# Side-chain requirements of a minibinder against a PIN domain-containing protein

The site on this PIN domain-containing protein posed a problem of mixed chemistry. Nonpolar side chains from a helix and neighboring strands lay among polar groups and arginines, so a binder had to cover hydrophobic surface while leaving polar atoms with partners or access to water. All structures and outcomes described here came from computation, and no affinity was measured.

Target sequence: MSAPRTGSTGVVFDESALLALGSGNSLASQFVSNTEHGPTRHVYVPALCLAAADGMRKGLAEHIGALPAVEIVELDLAAASTVGALLRDGVEWRLGHAVHLSRPTPDWPDGRHVLTVDPGLYADMPLVRTIRLPRQR

Starting binder sequence: SLNMTPAEMEELFILFLQYLEDRGVDYVNTFGDPGDTGLEDLSSEEVRKRLAKGIMANPPQYVPIVEFFLPEILAAQ

Predicted starting complex, target first:
Amino acid sequence: MSAPRTGSTGVVFDESALLALGSGNSLASQFVSNTEHGPTRHVYVPALCLAAADGMRKGLAEHIGALPAVEIVELDLAAASTVGALLRDGVEWRLGHAVHLSRPTPDWPDGRHVLTVDPGLYADMPLVRTIRLPRQR
Amino acid sequence: SLNMTPAEMEELFILFLQYLEDRGVDYVNTFGDPGDTGLEDLSSEEVRKRLAKGIMANPPQYVPIVEFFLPEILAAQ
């Protein structure tokens, strides 16, 4: 298998997915579980989403930052520019960082899916692909 | 972006649900149809097969989840 499509899939956790993970959502927890085969998958956490989630639940950033499967993605210049453009279009800054990280790159030509409890947050952005995380009660 | 027939995808979903069961995930609560009655009398294997058939009614929604876990699913075989 020479194609990176299998076994190298990445996913972006938005604020809602981070809060669900912090609340013990068992499917979300499987996304961040270590495997015997090493880190062949990555959970990408936008720093702005993590900050917002930690503001809702104390200690969440420290907990998530310690998970080996997680890559926390800082707000670099490219991300800031994208988030700013999305703000002008009415997209909230937390969503904008997740949208930025979902977009195609040379390493991920099909982009990354955004894991979210509410795909409706992205309904007006048809190029953003989502995975619905079923809500915990 | 998996090139699989619907039957092959259904089998992969059964394996995925089995993987989740082995890891203690409450996959019935996660993927079950709230209106589905009669699950309580089925074996775990029968429940997984029934849920996989229901999942296949909306395969694009769930394919990315399976894609993410594919290496672990295959390694468990």

Each candidate was made from the baseline, the best design up to that point, and compared with it. Substitutions always refer to the 77-residue binder.

## Helix 4 and the end of helix 1

Arg23Ile/Phe68Val was strongly disfavored by the calculation. In the starting binder, Arg23 on helix 1 had hydrogen-bonded to target Gln30 and Ser33, while Phe68 on helix 4 lay against target Thr9, Val11, Phe31 and Arg41. The candidate could not be placed reliably. Isoleucine lacks arginine's hydrogen-bond donors and valine covers less surface than a phenyl ring, so either change could have been responsible.

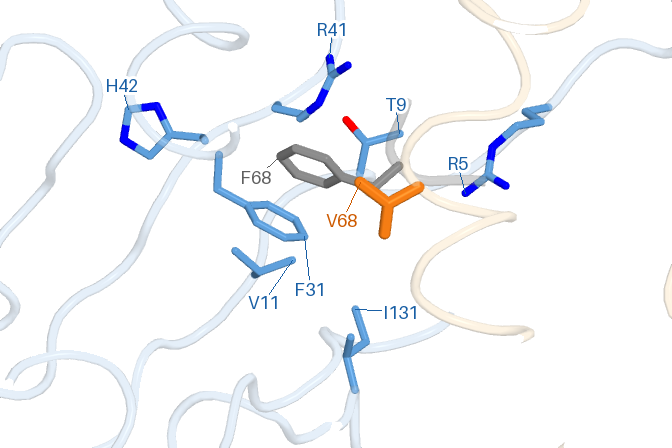
Phe68Val, with the old side chain in gray, the new one in orange and target residues, including Thr9, Val11, Phe31 and Arg41, in blue. Each close-up shows one of several predicted models, with close polar atoms joined by dashes; the text follows the consensus of the predictions, so the two can differ.

Ile65Leu was predicted to strengthen binding and entered the baseline. This helix 4 residue kept its contacts with target Phe31 and Ile131 and now also reached Leu27, probably because leucine branches farther from the backbone. Binder Val25 also met target Leu27, and the backbone of binder Asp26 gained a hydrogen bond to target Ser26.

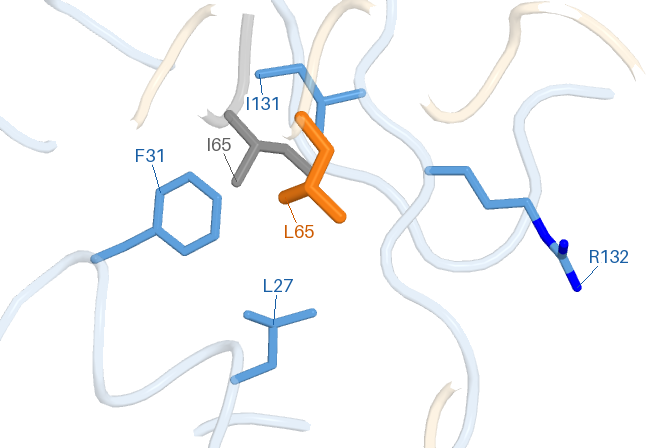
Ile65Leu with target Leu27, Phe31, Ile131 and Arg132.

For Pro64Lys, the predicted effect was strongly negative. The proline had rested on target Ile131, whereas lysine only grazed target Thr9, Asp110 and His113. A hydrogen bond from binder Thr30 to target Gln136 also disappeared. A compact nonpolar ring apparently suited this spot better than a long, charged chain.

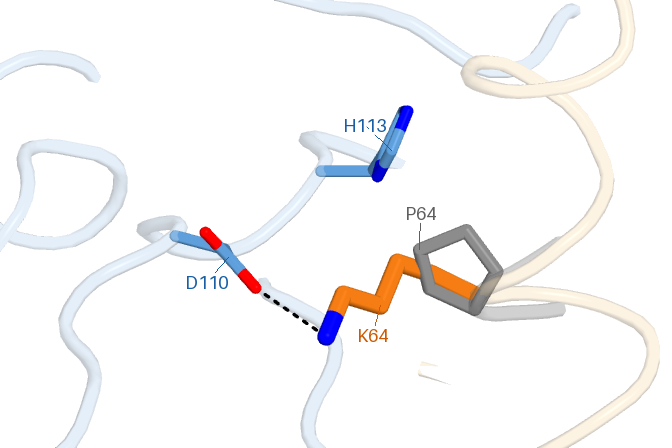
Pro64Lys with target Asp110 and His113, the old binder overlaid on the new pose.

Leu65Met was predicted to be neutral, and leucine was retained. Methionine covered the same target residues, Leu27, Phe31 and Ile131, suggesting that either hydrophobic chain had sufficient reach. New contacts between binder Asn29 and target Arg137 brought no evident advantage.

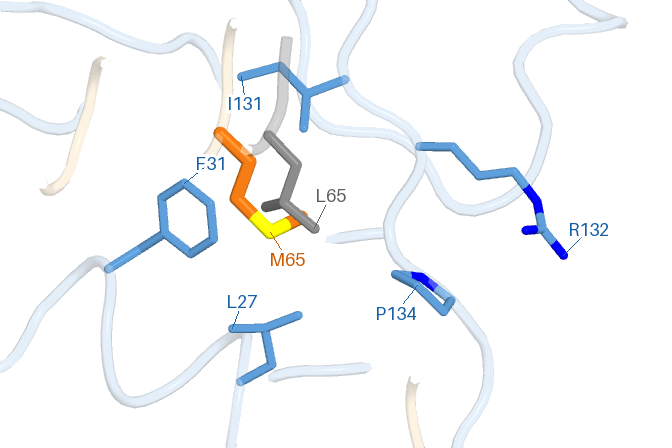
Leu65Met among target Leu27, Phe31, Ile131 and Pro134.

The calculation neither favored nor disfavored Glu72Pro, which was not adopted. A salt bridge from helix 4 to target Arg41 gave way to a marginal contact. The ion pair may have contributed little, as is common when charges must shed water to meet.

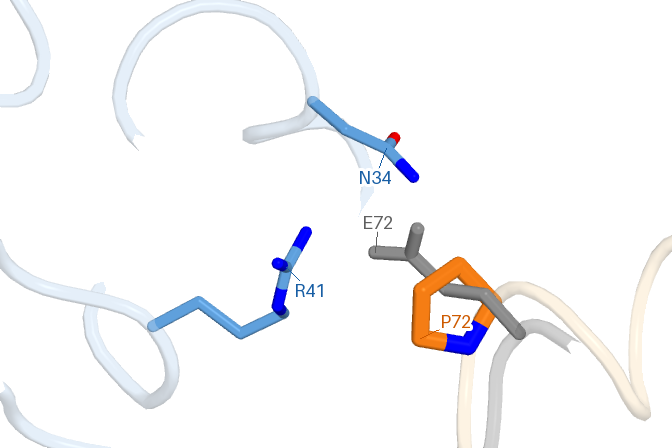
Glu72Pro with target Asn34 and Arg41.

Gln61Tyr/Leu65Val was predicted to destabilize the complex. Tyrosine lay against target Arg132 as glutamine had, but valine kept only target Ile131, losing Leu27 and Phe31. Binder Leu20 also parted from target Leu27, and hydrogen bonds to target Ser26 and Gln136 were lost. Valine's short reach was a plausible cause, although it was not tested alone.

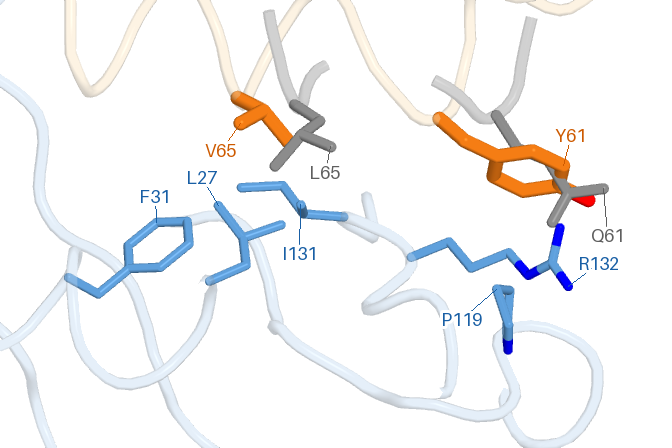
Gln61Tyr/Leu65Val with target Leu27, Phe31, Ile131 and Arg132.

## The loop after helix 2 and the body of helix 1

Asp33Gly was favored by the calculation and carried forward. The aspartate had only brushed target Arg137, and glycine made no persistent contact. Binder Gln61 gained a hydrogen bond to target Arg132, while binder Pro34 lost its contact with target Arg137. The benefit may therefore have been indirect, arising through an adjustment of the loop.

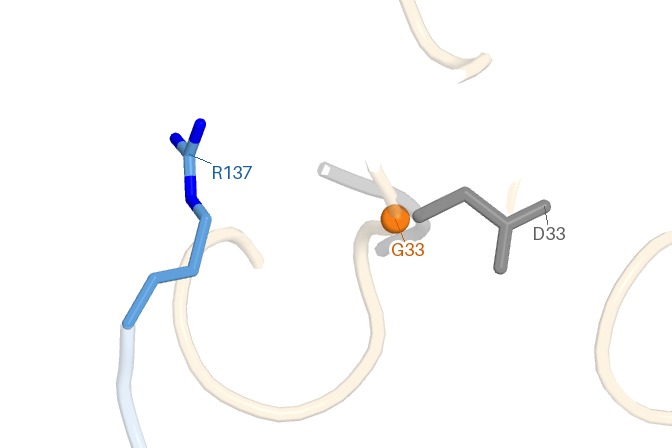
Asp33Gly with target Arg137.

Gln18Lys was predicted to be beneficial and joined the baseline. Neither side chain at this helix 1 position engaged the target consistently. The adjacent binder Tyr19 acquired a hydrogen bond to target Gln30, but binder Tyr62 lost one to target Arg132, so the contacts gave no clear explanation.

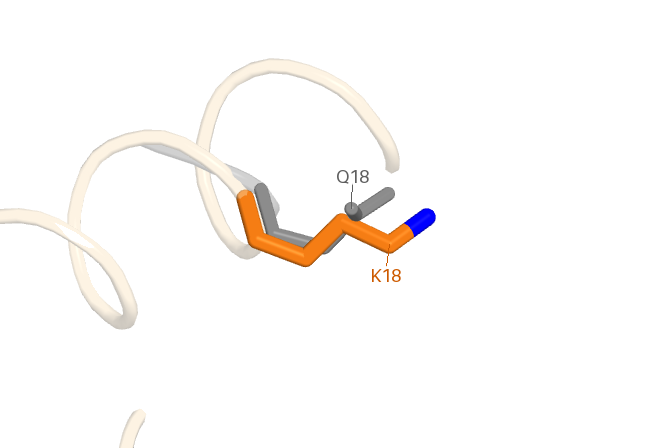
Gln18Lys, with no target residue near enough to be drawn.

## Helix 4 and the interface periphery

Pro64Tyr/Glu72Tyr was predicted to weaken binding greatly. Binder Tyr64 kept proline's contact with target Ile131 and added target Thr9, His113 and a hydrogen bond to the Gly10 backbone. Binder Tyr72 exchanged the salt bridge with target Arg41 for contacts with target Thr35, Gly38 and Pro39. However, the binder shifted, and its Tyr19, Leu20 and Asp26 lost their respective interactions with target Gln30, Leu27 and Ser26. The bulky rings seemed to gain local contacts at the expense of the overall fit.

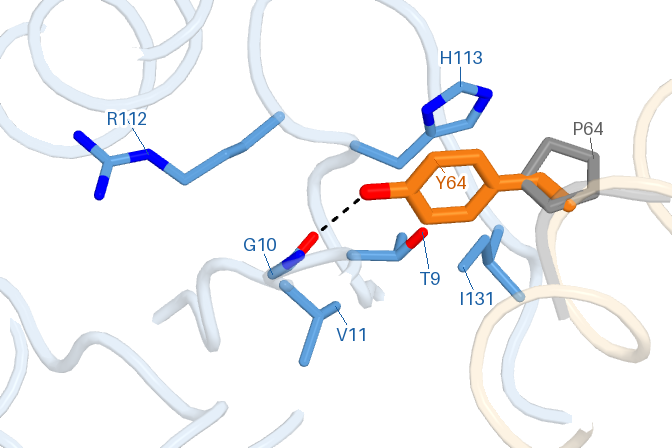
Pro64Tyr with target Thr9, Gly10, His113 and Ile131, the old binder overlaid on the new pose.

The predicted effect of Gly32Ala/Ile55Met was positive, and both substitutions were kept. Neither original residue had a stable target contact. The loop alanine just reached target Arg137, and the methionine on helix 3 remained unengaged. These contacts did not explain the gain, which could not be assigned to either substitution.

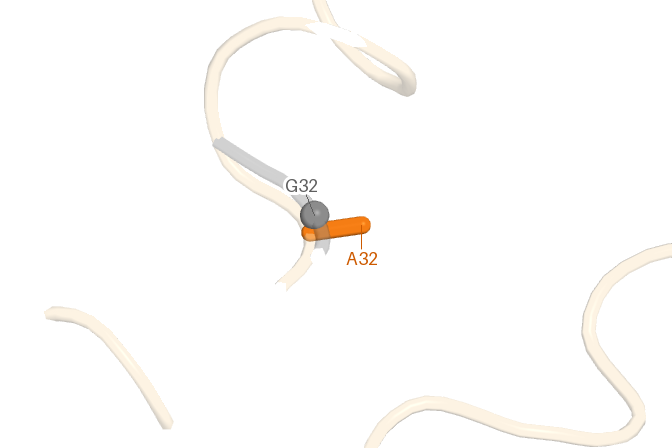
Gly32Ala, with no target residue within drawing distance.

Pro71Glu left the predicted stability of the complex about the same and was not retained. Proline had made no lasting contact from this helix 4 position, and glutamate only skimmed target Gly7. A hydrogen bond appeared between binder Tyr19 and target Arg41, without apparent benefit.

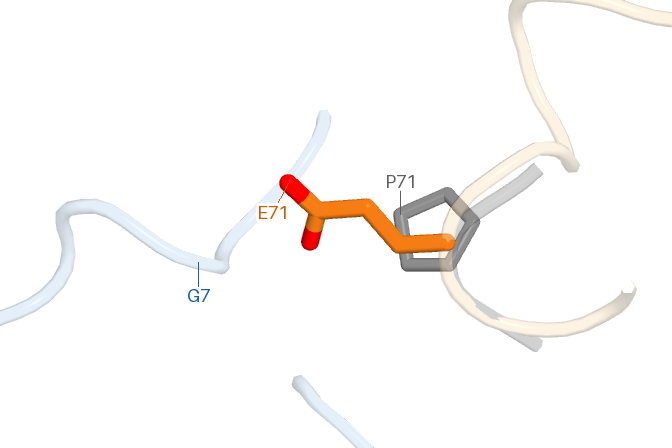
Pro71Glu with target Gly7.

The calculation disfavored Asn29Asp. On helix 2, the asparagine had shared a backbone-to-backbone hydrogen bond with target Arg137, whereas aspartate sat loosely near target Arg132 and Pro134. The binder moved, losing hydrogen bonds to target Gln30 and Ser26 and forming others with target Asn34 and the Arg132 backbone. Because the two side chains are similar in size, the added charge or the lost amide donor may have prompted the movement.

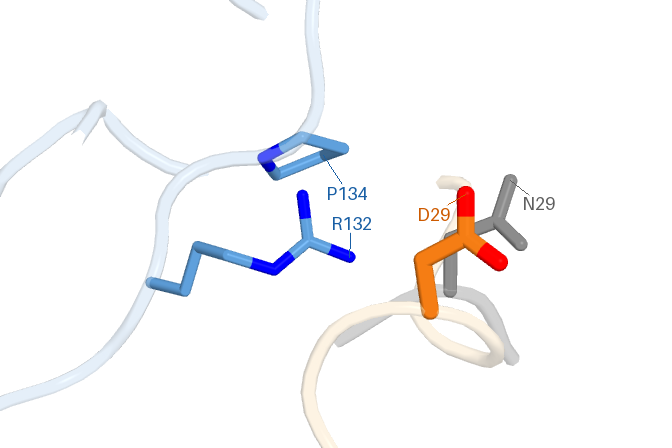
Asn29Asp with target Arg132 and Pro134, the old binder overlaid on the new pose.

Gly33Ile was predicted to be neutral, so glycine stayed. In this baseline it lightly touched target Arg137, while isoleucine had no regular partner. Since such different residues fared alike, the earlier gain at this position probably reflected removal of aspartate more than glycine's flexibility.

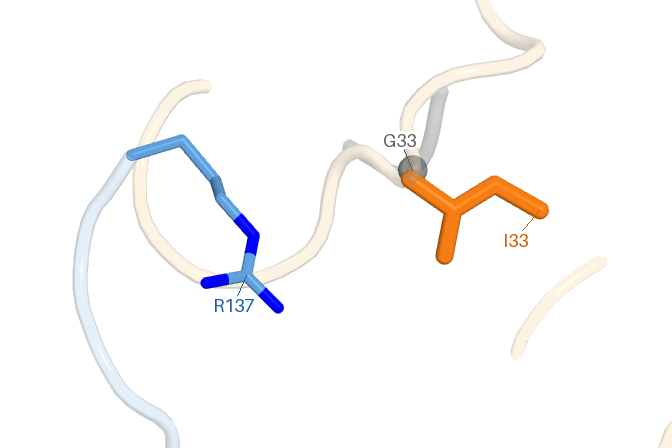
Gly33Ile with target Arg137.

## The nonpolar face of helix 4 and the loops flanking helix 2

Ala32Tyr/Phe68Glu was predicted to be highly deleterious, and no dependable binding geometry emerged. The alanine had scarcely contacted target Arg137, but the phenylalanine had nestled among target Thr9, Val11, Phe31, Arg41 and Ile131. Placing a carboxylate on that largely nonpolar surface was likely costly despite the nearby arginine, although the tyrosine may also have contributed.

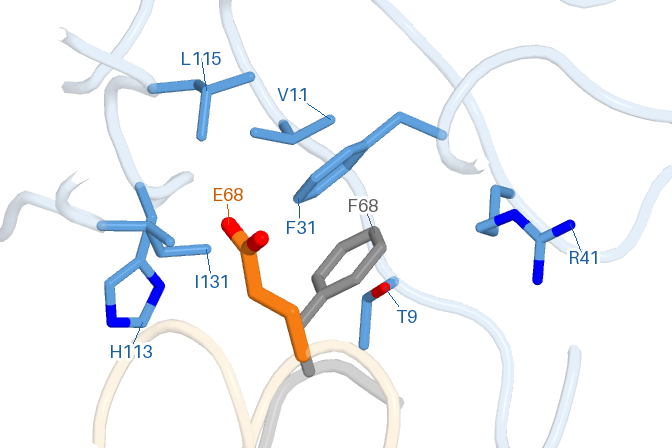
Phe68Glu with target Val11, Phe31, Arg41 and Ile131, the variant overlaid on the earlier pose.

For Leu65Ile/Phe69Val, the calculation predicted a large destabilization. The leucine had contacted target Leu27, Phe31, Ile131 and Pro134, and the phenylalanine had covered target Gln30, Phe31 and Arg41. The candidate's placement was too uncertain to assign contacts. Isoleucine had already ranked below leucine at binder position 65, and losing an aromatic ring probably compounded that disadvantage.

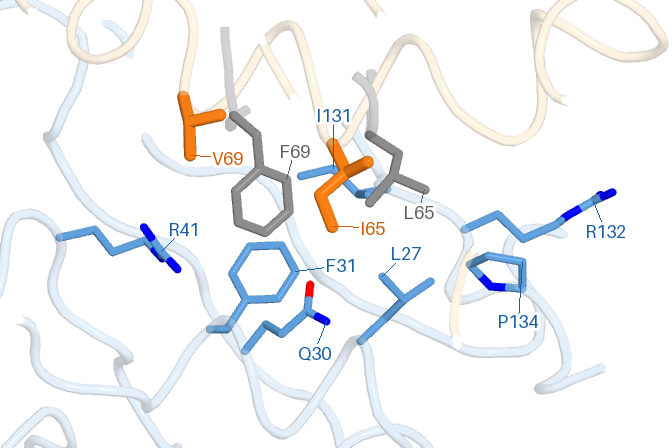
Leu65Ile/Phe69Val with target Leu27, Gln30, Phe31, Arg41 and Ile131.

Phe68Leu/Glu72Gln was heavily disfavored by the calculation. Leucine touched only target Gly10 and Phe31, giving up the ring's contacts with Thr9, Val11, Arg41 and Ile131. Glutamine traded the salt bridge for a hydrogen bond to target Thr35. Binder Tyr19 also lost its bond to target Gln30, and the binder's own Phe31 left target Pro134. Because Glu72Pro had removed the salt bridge without penalty, the missing ring was the likelier cause.

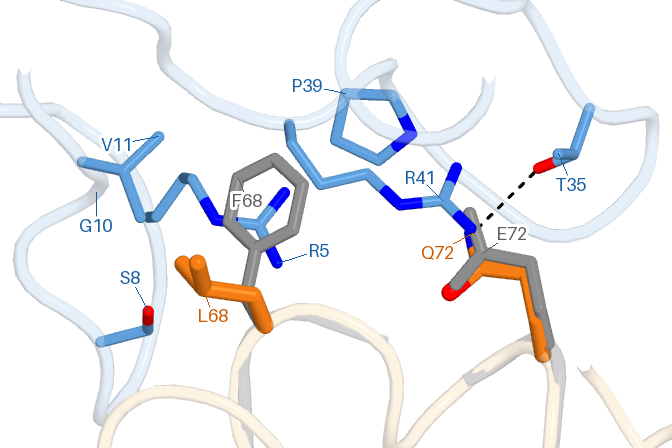
Phe68Leu/Glu72Gln with target Gly10, Val11, Thr35 and Arg41, the old binder overlaid on the new pose.

Val25Gln was predicted to weaken binding sharply. From the loop after helix 1, valine had fitted against target Ser26, Leu27 and Gln30. With glutamine, the calculation found no convincing arrangement of the complex, suggesting that this spot accommodated a longer, polar side chain poorly.

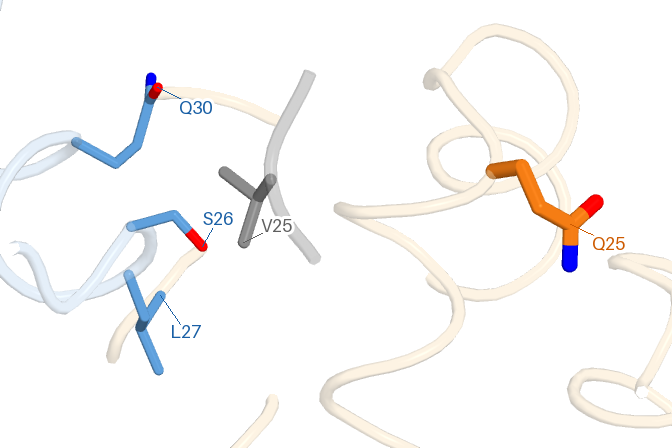
Val25Gln with target Ser26, Leu27 and Gln30, the variant overlaid on the earlier pose.

## The interface as a whole

The best design carried Gln18Lys/Gly32Ala/Asp33Gly/Ile55Met/Ile65Leu. The calculation favored it strongly over the start and modelled its interface with confidence.

Final binder sequence: SLNMTPAEMEELFILFLKYLEDRGVDYVNTFAGPGDTGLEDLSSEEVRKRLAKGMMANPPQYVPLVEFFLPEILAAQ

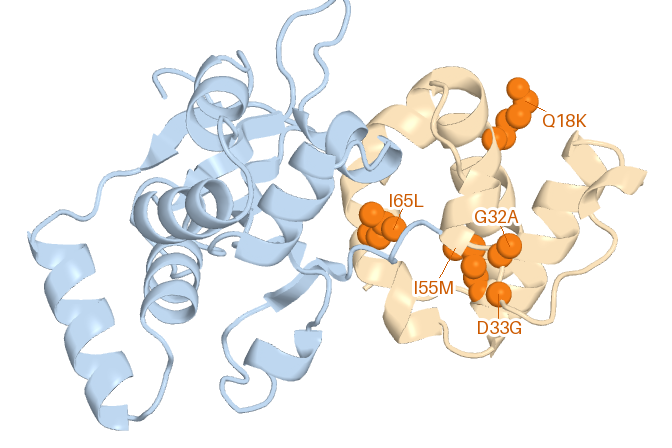
The final complex, with the target in pale blue, the binder in pale orange and side chains that differ from the start as orange spheres.

The predictions favored a hydrophobic helix 4 face over target Val11, Leu27, Phe31 and Ile131. On the binder, this meant compact proline at 64, leucine or methionine at 65, and phenylalanine at 68 and 69, although the rings were replaced only in double substitutions. A second patch set the small, nonpolar binder Val25 against the target helix, supported by hydrogen bonds from binder Tyr19 and Arg23 to target Gln30 and from the binder Asp26 backbone to target Ser26.

At the binder's periphery, the predictions preferred uncharged residues to aspartate at 29 and 33, and tolerated glutamate at 71 or proline at 72. They argued against long or bulky residues at 64, β-branching at 65, smaller or charged replacements for the two phenylalanines, and a longer polar chain at 25.